Swapping side chains on a minibinder for a Burkholderia methyltransferase

The target was a SAM-dependent methyltransferase from the Burkholderia cepacia complex.

Target sequence: MAYVRELKKLPLPVGCARVPGAYWTPDAAFVDELVKFLCARPVLEVFAGNGYLAAQLAARGVRITATSLFAGHDAHERGVYYNVKELDAVAAVRQEGARHEVLLLSWPTVTPAALAAVEAWGPGRDVVFVGEVTDYAKGHLGGCATDEFFERLAFHHQFKSYKGTMLEAAMVGRLNRGQPGTIRQVT

Starting minibinder: MRSEKFRHLREKAERFLRENPEVARKNPETYMEYIDELLEELERKGVSDEAAERAVNALSDVYKRAVGNHTEAEKEQIFRYLAGALIRWFGRE

Backbone model:
């Protein structure tokens, strides 16, 4: 461990739609729908940021382990909403994956790390993705996942209560067991 | 400037950077390097002015949304990947 940073713990806001230090503010209707889907299964979150989504899930009784990288991320300097362990996504899955039943990726970075984490998580296991989806035909670039990520996952559910831009989706999928390179549109 | 055909789009990207100084506080030159590479490749592939403008706008929009959420090194990785994706997309036409 190169160094340890003490992060300020922030209180959960009351009745506020805007959350200090959060890039994205999940709607309560979406959080409630996600809690229902999770059905008391323990959740491992990677790319958890300052932990606001994890705090909202935990407040509703979800067993969640939240992980992220903090080094150089300006939002984390203002504090965290939940106990977020400093781990990269692959390390988090390798260390914690066996003790959890759902992998949650919340606004991951468009690098190979998201797919690598899902590969380590393994086929046949639920993955929840929240973030931006690239749609080249519309000229929309998402900043959350690579083309290969969307090719390698089979998404079978979308959260209807999720409110975001036209780029955004909250979806459930699983790693394909089959041939890489099959191009697939996300519905 | 590497592309003469798309000089006006390069100038647009420079204005974007001036109008949004938080986007590339540490390395504005890195942002412009990827814009130059994108425009050079789009010119080589014979992309229309309208399509090239859409590509520059899309890339700038993603970069702006990354402000405050990513390190400068992460922003460089994001920008490099997305510029390459835009080049590959238009290369499929």
């Amino acid at each position: 461990m190169a160094y340890v940073r003490e992060l300020k713990k922030l209180p959960l806001p009351v009745g506020c739609a805007r959350v200090p230090g959060a890039y994205w503010t999940p709607d309560a209707a979406f959080v409630d729908e996600l809690v229902k889907f999770l059905c008391a299964r323990p959740v491992l979150e990677v790319f958890a940021g300052n932990g606001y989504l994890a705090a909202q899930l935990a407040a509703r009784g979800v067993r969640i382990t939240a992980t992220s990288l903090f080094a150089g991320h300006d939002a984390h300097e203002r504090g965290v909403y939940y106990n977020v362990k400093e781990l990269d996504a692959v390390a988090a899955v390798r260390q914690e994956g066996a003790r959890h039943e759902v992998l949650l990726l919340s606004w991951p970075t468009v690098t190979p790390a998201a797919l690598a984490a899902v590969e380590a998580w393994g086929p046949g296991r639920d993955v929840v993705f929240v973030g931006e989806v690239t749609d080249y035909a519309k000229g929309h670039l998402g900043g959350c996942a690579t083309d290969e990520f969307f090719e390698r996952l089979a998404f079978h559910h979308q959260f209807k209560s999720y409110k975001g831009t036209m780029l955004e989706a909250a979806m459930v999928g699983r790693l394909n067991r089959g041939q890489p390179g099959t191009i697939r549109q996300v519905t | 400037m590497r592309s003469e055909k798309f000089r006006h789009l390069r100038e647009k990207a420079e204005r974007f950077l001036r109008e949004n100084p938080e986007v590339a506080r540490k390395n504005p030159e890195t942002y412009m390097e990827y814009i130059d590479e994108l425009l050079e490749e789009l010119e080589r592939k014979g992309v229309s002015d309208e399509a090239a403008e859409r590509a520059v706008n899309a890339l700038s929009d993603v970069y702006k949304r990354a402000v405050g959420n990513h390190t400068e090194a992460e922003k460089e990785q994001i920008f490099r990947y997305l510029a390459g994706a835009l080049i590959r997309w238009f290369g499929r036409e």

All structures and binding changes below are computational predictions, not experimental observations.

The first mutant combined Y81L, A85S and W89L, and it ranked far lower than the starting design. No reliable pose emerged, leaving only the old contacts as a guide. The binder's Tyr81 had rested against target Val110 and Thr146 and hydrogen bonded to the backbone of Asp147, while its Trp89 lay against target Tyr136. Ala85, between them on helix 4, had only grazed the target. Leucine has neither a broad ring nor a hydrogen bonding group, so replacing both aromatics probably removed much of this helix's grip.

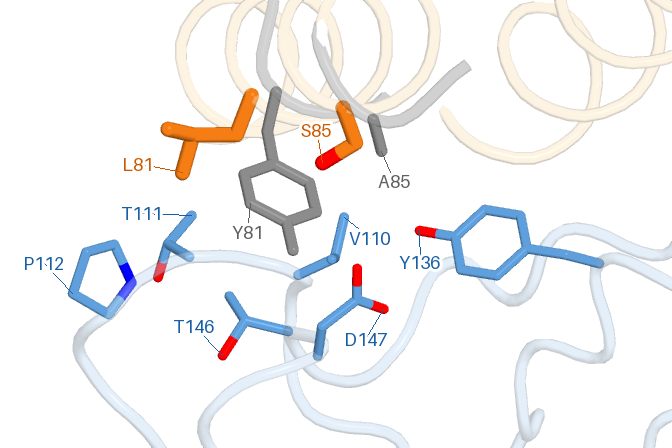
Y81L and A85S laid onto the earlier pose near target Val110, Tyr136, Thr146 and Asp147, with old side chains gray, new ones orange and target residues blue. Dashes in these pictures mark polar contacts in a single prediction; a bond that most other predictions lack is treated as absent in the text.

A58D, N69H and Y81L, also made on the starting design, were predicted to weaken binding greatly, and the complex could not be placed with confidence. Binder Ala58 had touched target Leu141, a nonpolar neighbor poorly suited to aspartate's charge, and binder Asn69 had leaned on target Tyr23. With the Tyr81 hydroxyl gone too, there were several plausible causes and no way to separate them.

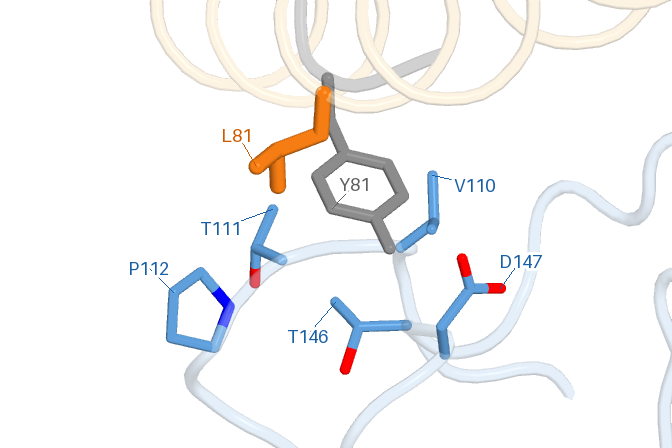
Y81L laid onto the earlier pose beside target Val110, Thr146 and Asp147.

The mutant with D49E, A73E, L82N and L86A ranked higher and became the incumbent, carrying all four swaps forward. Binder Leu82 had sat against target Val110, whereas Asn82 lay against Leu141 and hydrogen bonded to the backbone of Gly142. Shrinking binder Leu86 to alanine left it just brushing Leu141, and positions 49 and 73 had no lasting target contact before or after.

Elsewhere, binder Arg65 gained contact with target Leu167, binder Ile78 reached target Gly143, and binder Glu74 hydrogen bonded to target Tyr23, although binder Thr71 let go of target Gly72. A small amide suits a loop with exposed backbone, so Asn82 may have helped, but it was not tested alone.

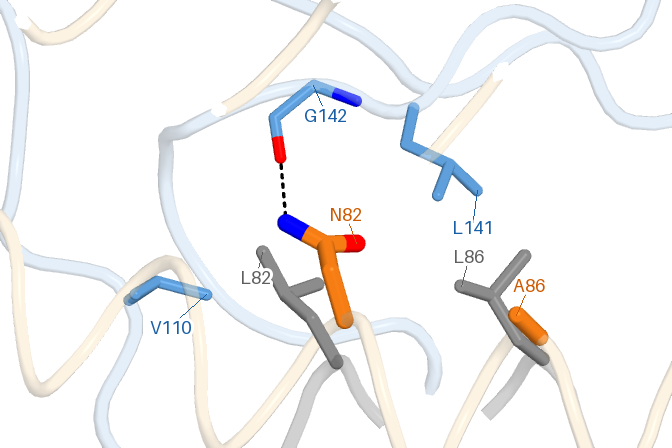
L82N and L86A with target Val110, Leu141 and Gly142.

Putting N69A, E74V, I78H and N82M into that incumbent gave a far lower ranking, with no dependable pose. Valine could not reproduce binder Glu74's hydrogen bond to target Tyr23, and methionine lacked the amide that binder Asn82 had offered Gly142. Histidine also put a polar ring where binder Ile78 had fitted against target Val110 and Gly143. Those losses seemed likelier causes than trimming the binder's lightly engaged Asn69.

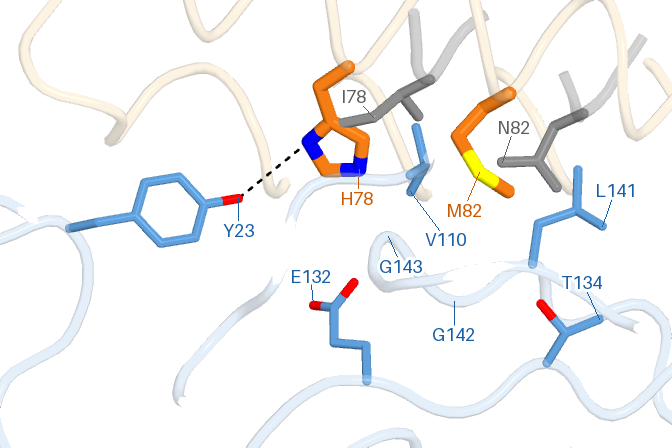
N82M and I78H among target Tyr23, Val110, Leu141, Gly142 and Gly143.

E73R, I78H, Y81A and R88E together ranked lower than the incumbent. The binder adopted a different pose, in which its His78 hydrogen bonded to the backbone of target Gly143 but did not touch Val110. Its Ala81 merely skimmed target His73 and Thr109, without any of the tyrosine's old contacts. Reversing the charge at binder position 88 removed a salt bridge to target Asp147, leaving Glu88 against target Leu69, and the binder's new Arg73 sat near the like-charged target Arg78. The new hydrogen bond apparently could not make up for all this.

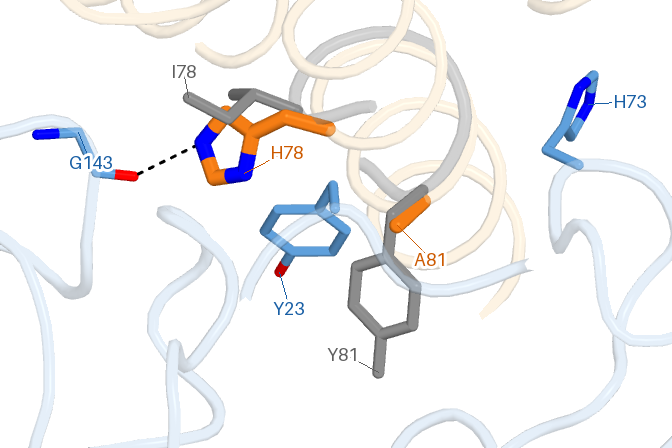
Y81A and I78H near target Tyr23, His73 and Gly143, with the old binder laid onto the new pose.

For A58I, L59M, R65Y and E73D, the prediction was much weaker binding and no trustworthy placement. Binder Arg65 had formed a salt bridge with target Glu132, hydrogen bonded to the backbone of Leu141 and lain against Leu167. Tyrosine could offer nonpolar surface, but no positive charge. Isoleucine at binder position 58 may also have crowded target Leu141, while positions 59 and 73 had had little or no contact to lose.

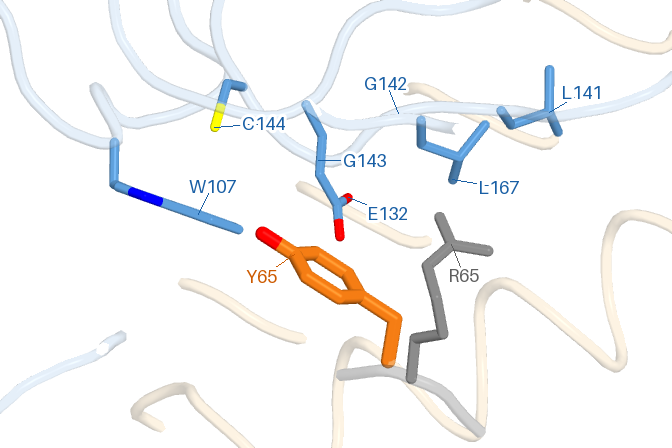
R65Y laid onto the earlier pose near target Glu132, Leu141 and Leu167.

The next mutant carried V62L, R65E, E74Q and I78K and ranked far below the incumbent. Its pose was uncertain, but the old contacts suggested two charge problems. Binder Glu65 would face target Glu132, turning attraction into repulsion, and binder Lys78 would bring a charge to the nonpolar contact with target Val110. The milder swaps lengthened binder Val62, next to target Leu141, and neutralized binder Glu74, the partner of target Tyr23.

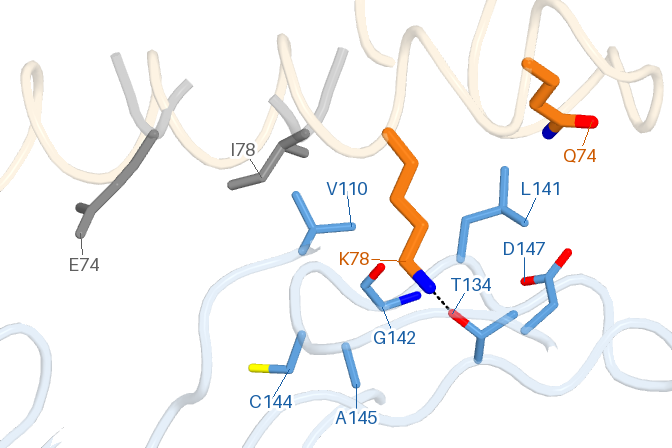
I78K and E74Q with target residues including Val110, Leu141 and Gly142.

V62L, R65N, N82E and R88L were predicted to weaken binding sharply, again without a settled pose. The binder lost the arginines that had paired with target Glu132 and Asp147. Its Glu82 also differed from asparagine in being longer, charged and normally unable to donate a hydrogen bond, a likely mismatch for the backbone around target Gly142.

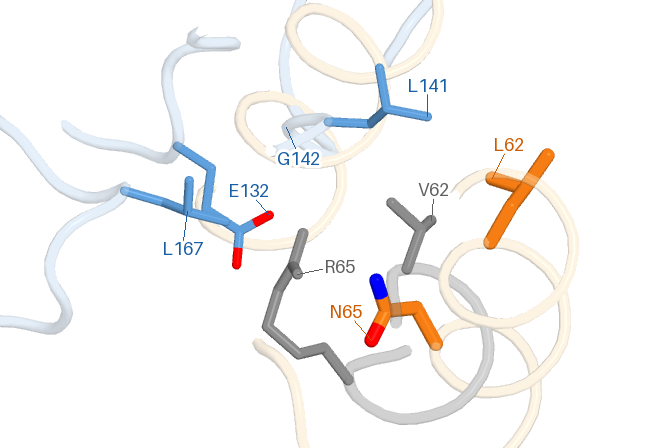
R65N and V62L laid onto the earlier pose beside target Glu132, Leu141 and Leu167.

With E29P, Y31M and A83L, the design ranked higher, and this mutant took over as the incumbent. None of these binder positions held a steady target contact in either form. Even so, binder Arg54 gained a hydrogen bond to the backbone of target Ala137, and binder Ala58 now touched target Gly139. The swaps may have adjusted how the binder's helices sat together, but the contacts did not show how.

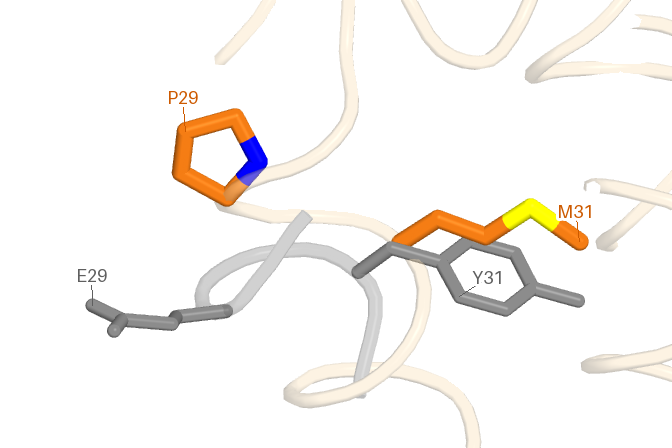
E29P and Y31M, with no target residue close enough to be drawn.

A far lower ranking followed R65H, I78V and N82H, and the pose shifted. Binder His65 lay against target Met166 and Leu167, with neither the Glu132 salt bridge nor the Leu141 hydrogen bond. The shorter binder Val78 kept target Gly143 but lost Val110, which binder Gln77 now touched, and binder Glu74 lost its hydrogen bond to target Tyr23. Binder His82 preserved the bond to target Gly142 and added contact with Thr134, so the losses at 65 and 78 were the more obvious suspects.

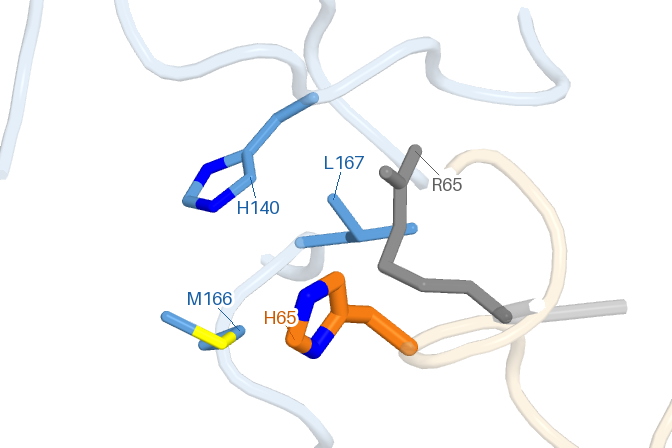
R65H near target His140, Met166 and Leu167, with the old binder laid onto the new pose.

The mutant bearing A58V, V62L, Q77Y and I78M ranked lower. Binder Val58 and Leu62 both still met target Leu141, but position 58 lost Gly139. Binder Tyr77 settled against target Thr111 and Pro112, where glutamine had made only glancing contact, and binder Met78 exchanged target Gly143 for Thr109 while keeping Val110. Binder Arg65 pressed closer to target Glu132, yet Arg54 lost its bond to target Ala137, and binder His70 and Glu74 lost their contact and hydrogen bond, respectively, with target Tyr23. The added bulk may have kept the binder from seating fully.

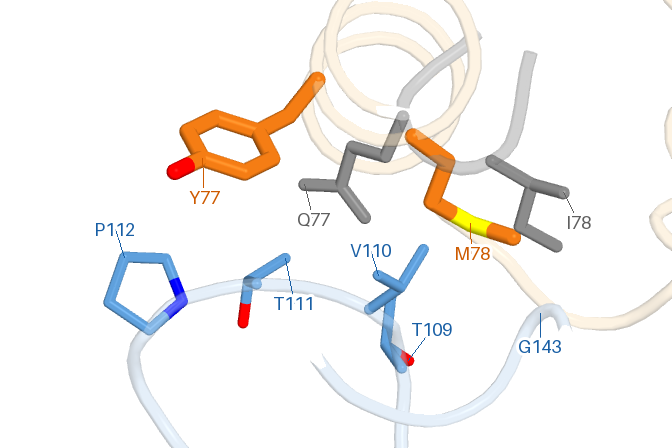
Q77Y and I78M with target Thr109, Val110, Thr111, Pro112 and Gly143.

N27R, P28G, T30S and E93Q were predicted to strengthen binding, and all four were kept in the new incumbent. These binder positions, in helix 2 and at the chain's end, stayed clear of the target. The only interface change was that binder Asn69 loosened its contact with target Tyr23, so the contacts did not explain the gain.

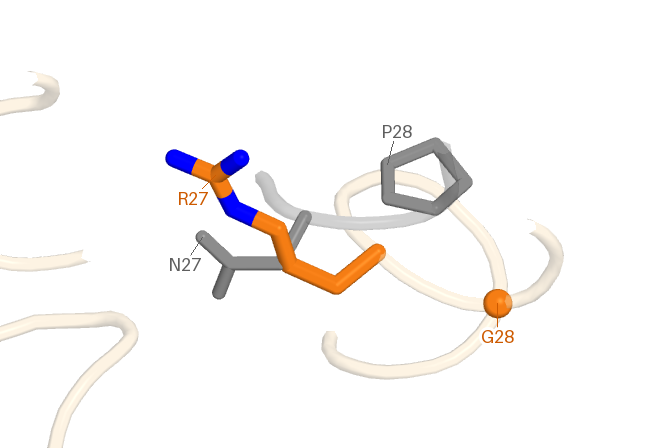
N27R and P28G, with no target residue near enough to appear.

Q77E, N82L and L83A sent the ranking far lower and left the pose unresolved. Two of these swaps restored starting residues: Leu82 could not make the binder's hydrogen bond to target Gly142, and Ala83 undid an earlier swap away from the interface. Since the starting design had docked with both, the trouble may have come from their new context, or from binder Glu77 placing a charge beside target Thr109, Val110 and Thr111.

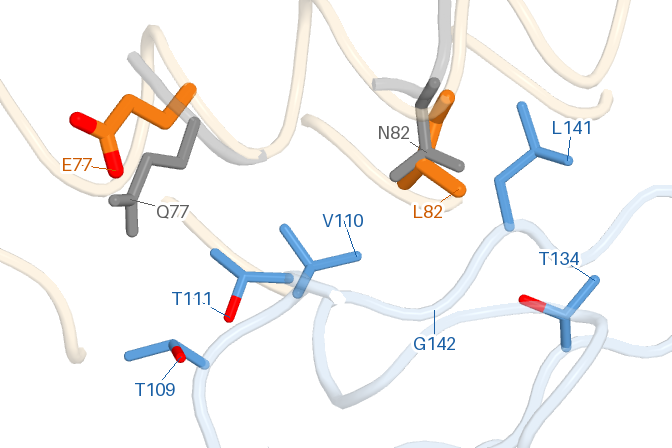
N82L and Q77E laid onto the earlier pose near target Thr109, Val110, Thr111, Leu141 and Gly142.

Much weaker binding was predicted for A58G, Q77E and I78D, which yielded no convincing complex. Glycine removed the binder methyl group that had fitted against target Gly139 and Leu141, and it tends to destabilize helices. The other swaps put adjacent acids by target Val110, where burying them would probably mean shedding water with no positive partner in return.

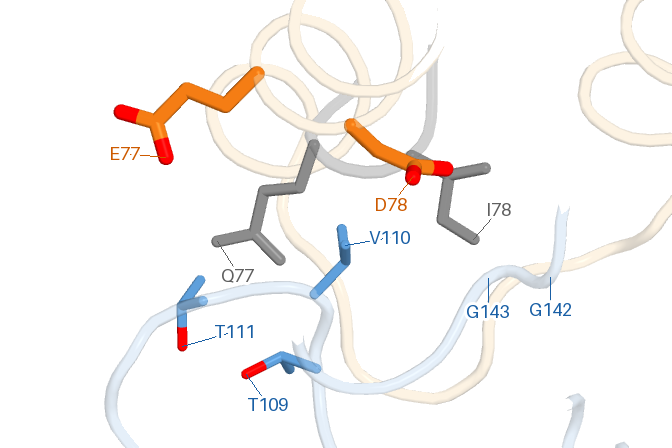
I78D and Q77E beside target Thr109, Val110, Thr111 and Gly143.

A58S, R65M and F90N made a mutant that ranked far lower, with its placement in doubt. Methionine could mimic the nonpolar stem of binder Arg65, but not its bonds to target Glu132 and Leu141. Serine added polarity at binder position 58, next to that same leucine. Binder Phe90 had only brushed target Tyr136 and Gly139, though it may have supported the binder's own fold.

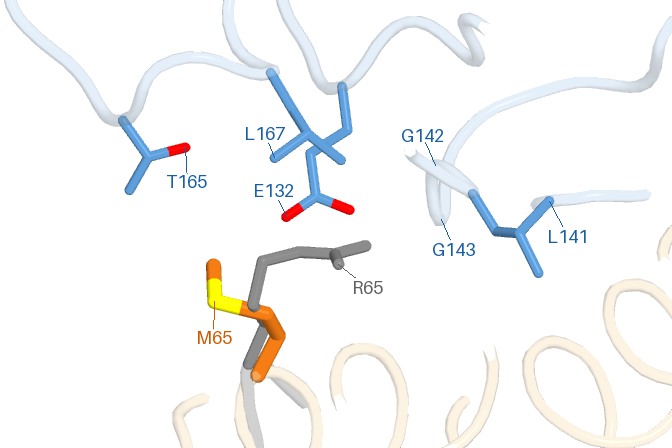
R65M laid onto the earlier pose with target Glu132, Leu141 and Leu167.

The combination of R65V, Y81L and W89E was predicted to weaken binding severely, and no clear pose was found. It stripped out the binder's salt bridge to target Glu132, its hydrogen bonds to the backbones of Leu141 and Asp147, and its ring contact with Tyr136. The result fitted earlier losses at these positions without singling out any of them.

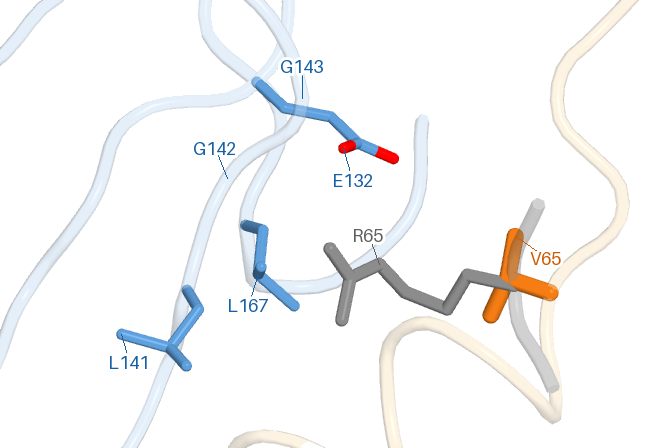
R65V laid onto the earlier pose near target Glu132, Leu141 and Leu167.

L59A, N69E, F90Y and R92Y ranked far lower as well, and the binder had no well-defined position. Its original residues had made only slight contact: Leu59 with target Leu141, Asn69 with Tyr23, Phe90 with Tyr136 and Gly139, and Arg92 with Thr187. Such light contacts did not account for so large a drop. Disturbed packing within the binder was one possibility.

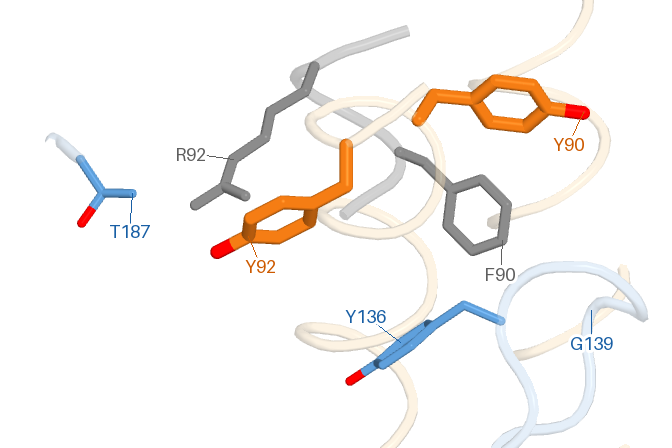
R92Y and F90Y laid onto the earlier pose near target Tyr136, Gly139 and Thr187.

The mutant with E50R, S60A and Q77I ranked higher and replaced the incumbent. Where binder Gln77 had skimmed target Thr109, Val110 and Thr111, Ile77 nestled against them. These branched side chains all present methyl groups, a natural match for isoleucine. Binder Asn69 also gained a hydrogen bond to the backbone of target Ala22. Binder positions 50 and 60 stayed off the target, making Q77I the most direct explanation, though they could have contributed indirectly.

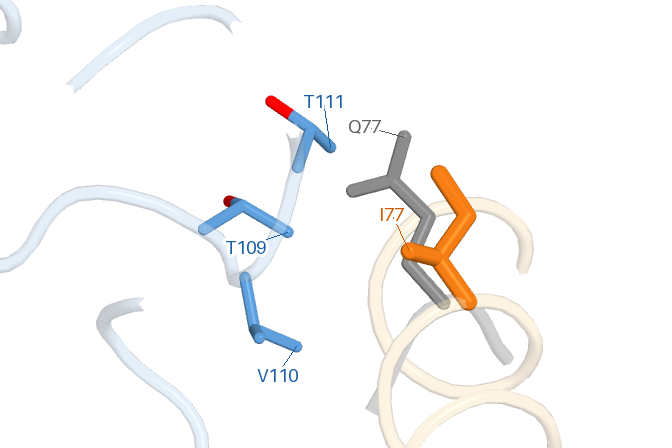
Q77I against target Thr109, Val110 and Thr111.

That mutant was the best overall, ranking far higher than the starting design with a confidently predicted interface. It carried N27R, P28G, E29P, T30S, Y31M, D49E, E50R, S60A, A73E, Q77I, L82N, A83L, L86A and E93Q.

Final minibinder: MRSEKFRHLREKAERFLRENPEVARKRGPSMMEYIDELLEELERKGVSERAAERAVNALADVYKRAVGNHTEEEKEIIFRYNLGAAIRWFGRQ

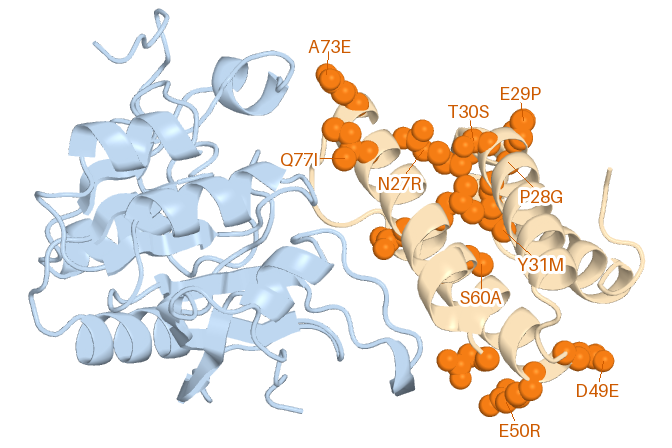
The whole final complex, with the target pale blue, the binder pale orange and side chains that differ from the start as orange spheres.

Because swaps always came in groups, the preferences at single positions remained inferences. On helix 3, the predictions favored arginine at binder position 65, long and charged enough to engage target Glu132, the Leu141 backbone and Leu167. Every mutant replacing it ranked far lower. They also favored compact, nonpolar Ala58 and Val62 against target Leu141, with Arg54 reaching the backbones of target Tyr136 and Ala137.

On helix 4, the predictions favored isoleucines at binder positions 77 and 78 over the target's Val110 patch, and Tyr81 both covering Val110 and bonding to the Asp147 backbone. Binder Asn82 supplied a hydrogen bond to the target's Gly142 backbone, Arg88 paired with target Asp147, and Ala85 and Trp89 lay against target Tyr136. Toward the other end of the site, binder Asn69 and Glu74 provided polar partners for target Ala22 and Tyr23, while binder Val67 touched target Trp107 and binder Thr71 met target Gly72 and His73.

The predictions disfavored charges beside target Val110 or Leu141, extra bulk at binder positions 58 and 62, loss of the aromatic rings at 81 and 89, and removal of the arginines facing the target's acids.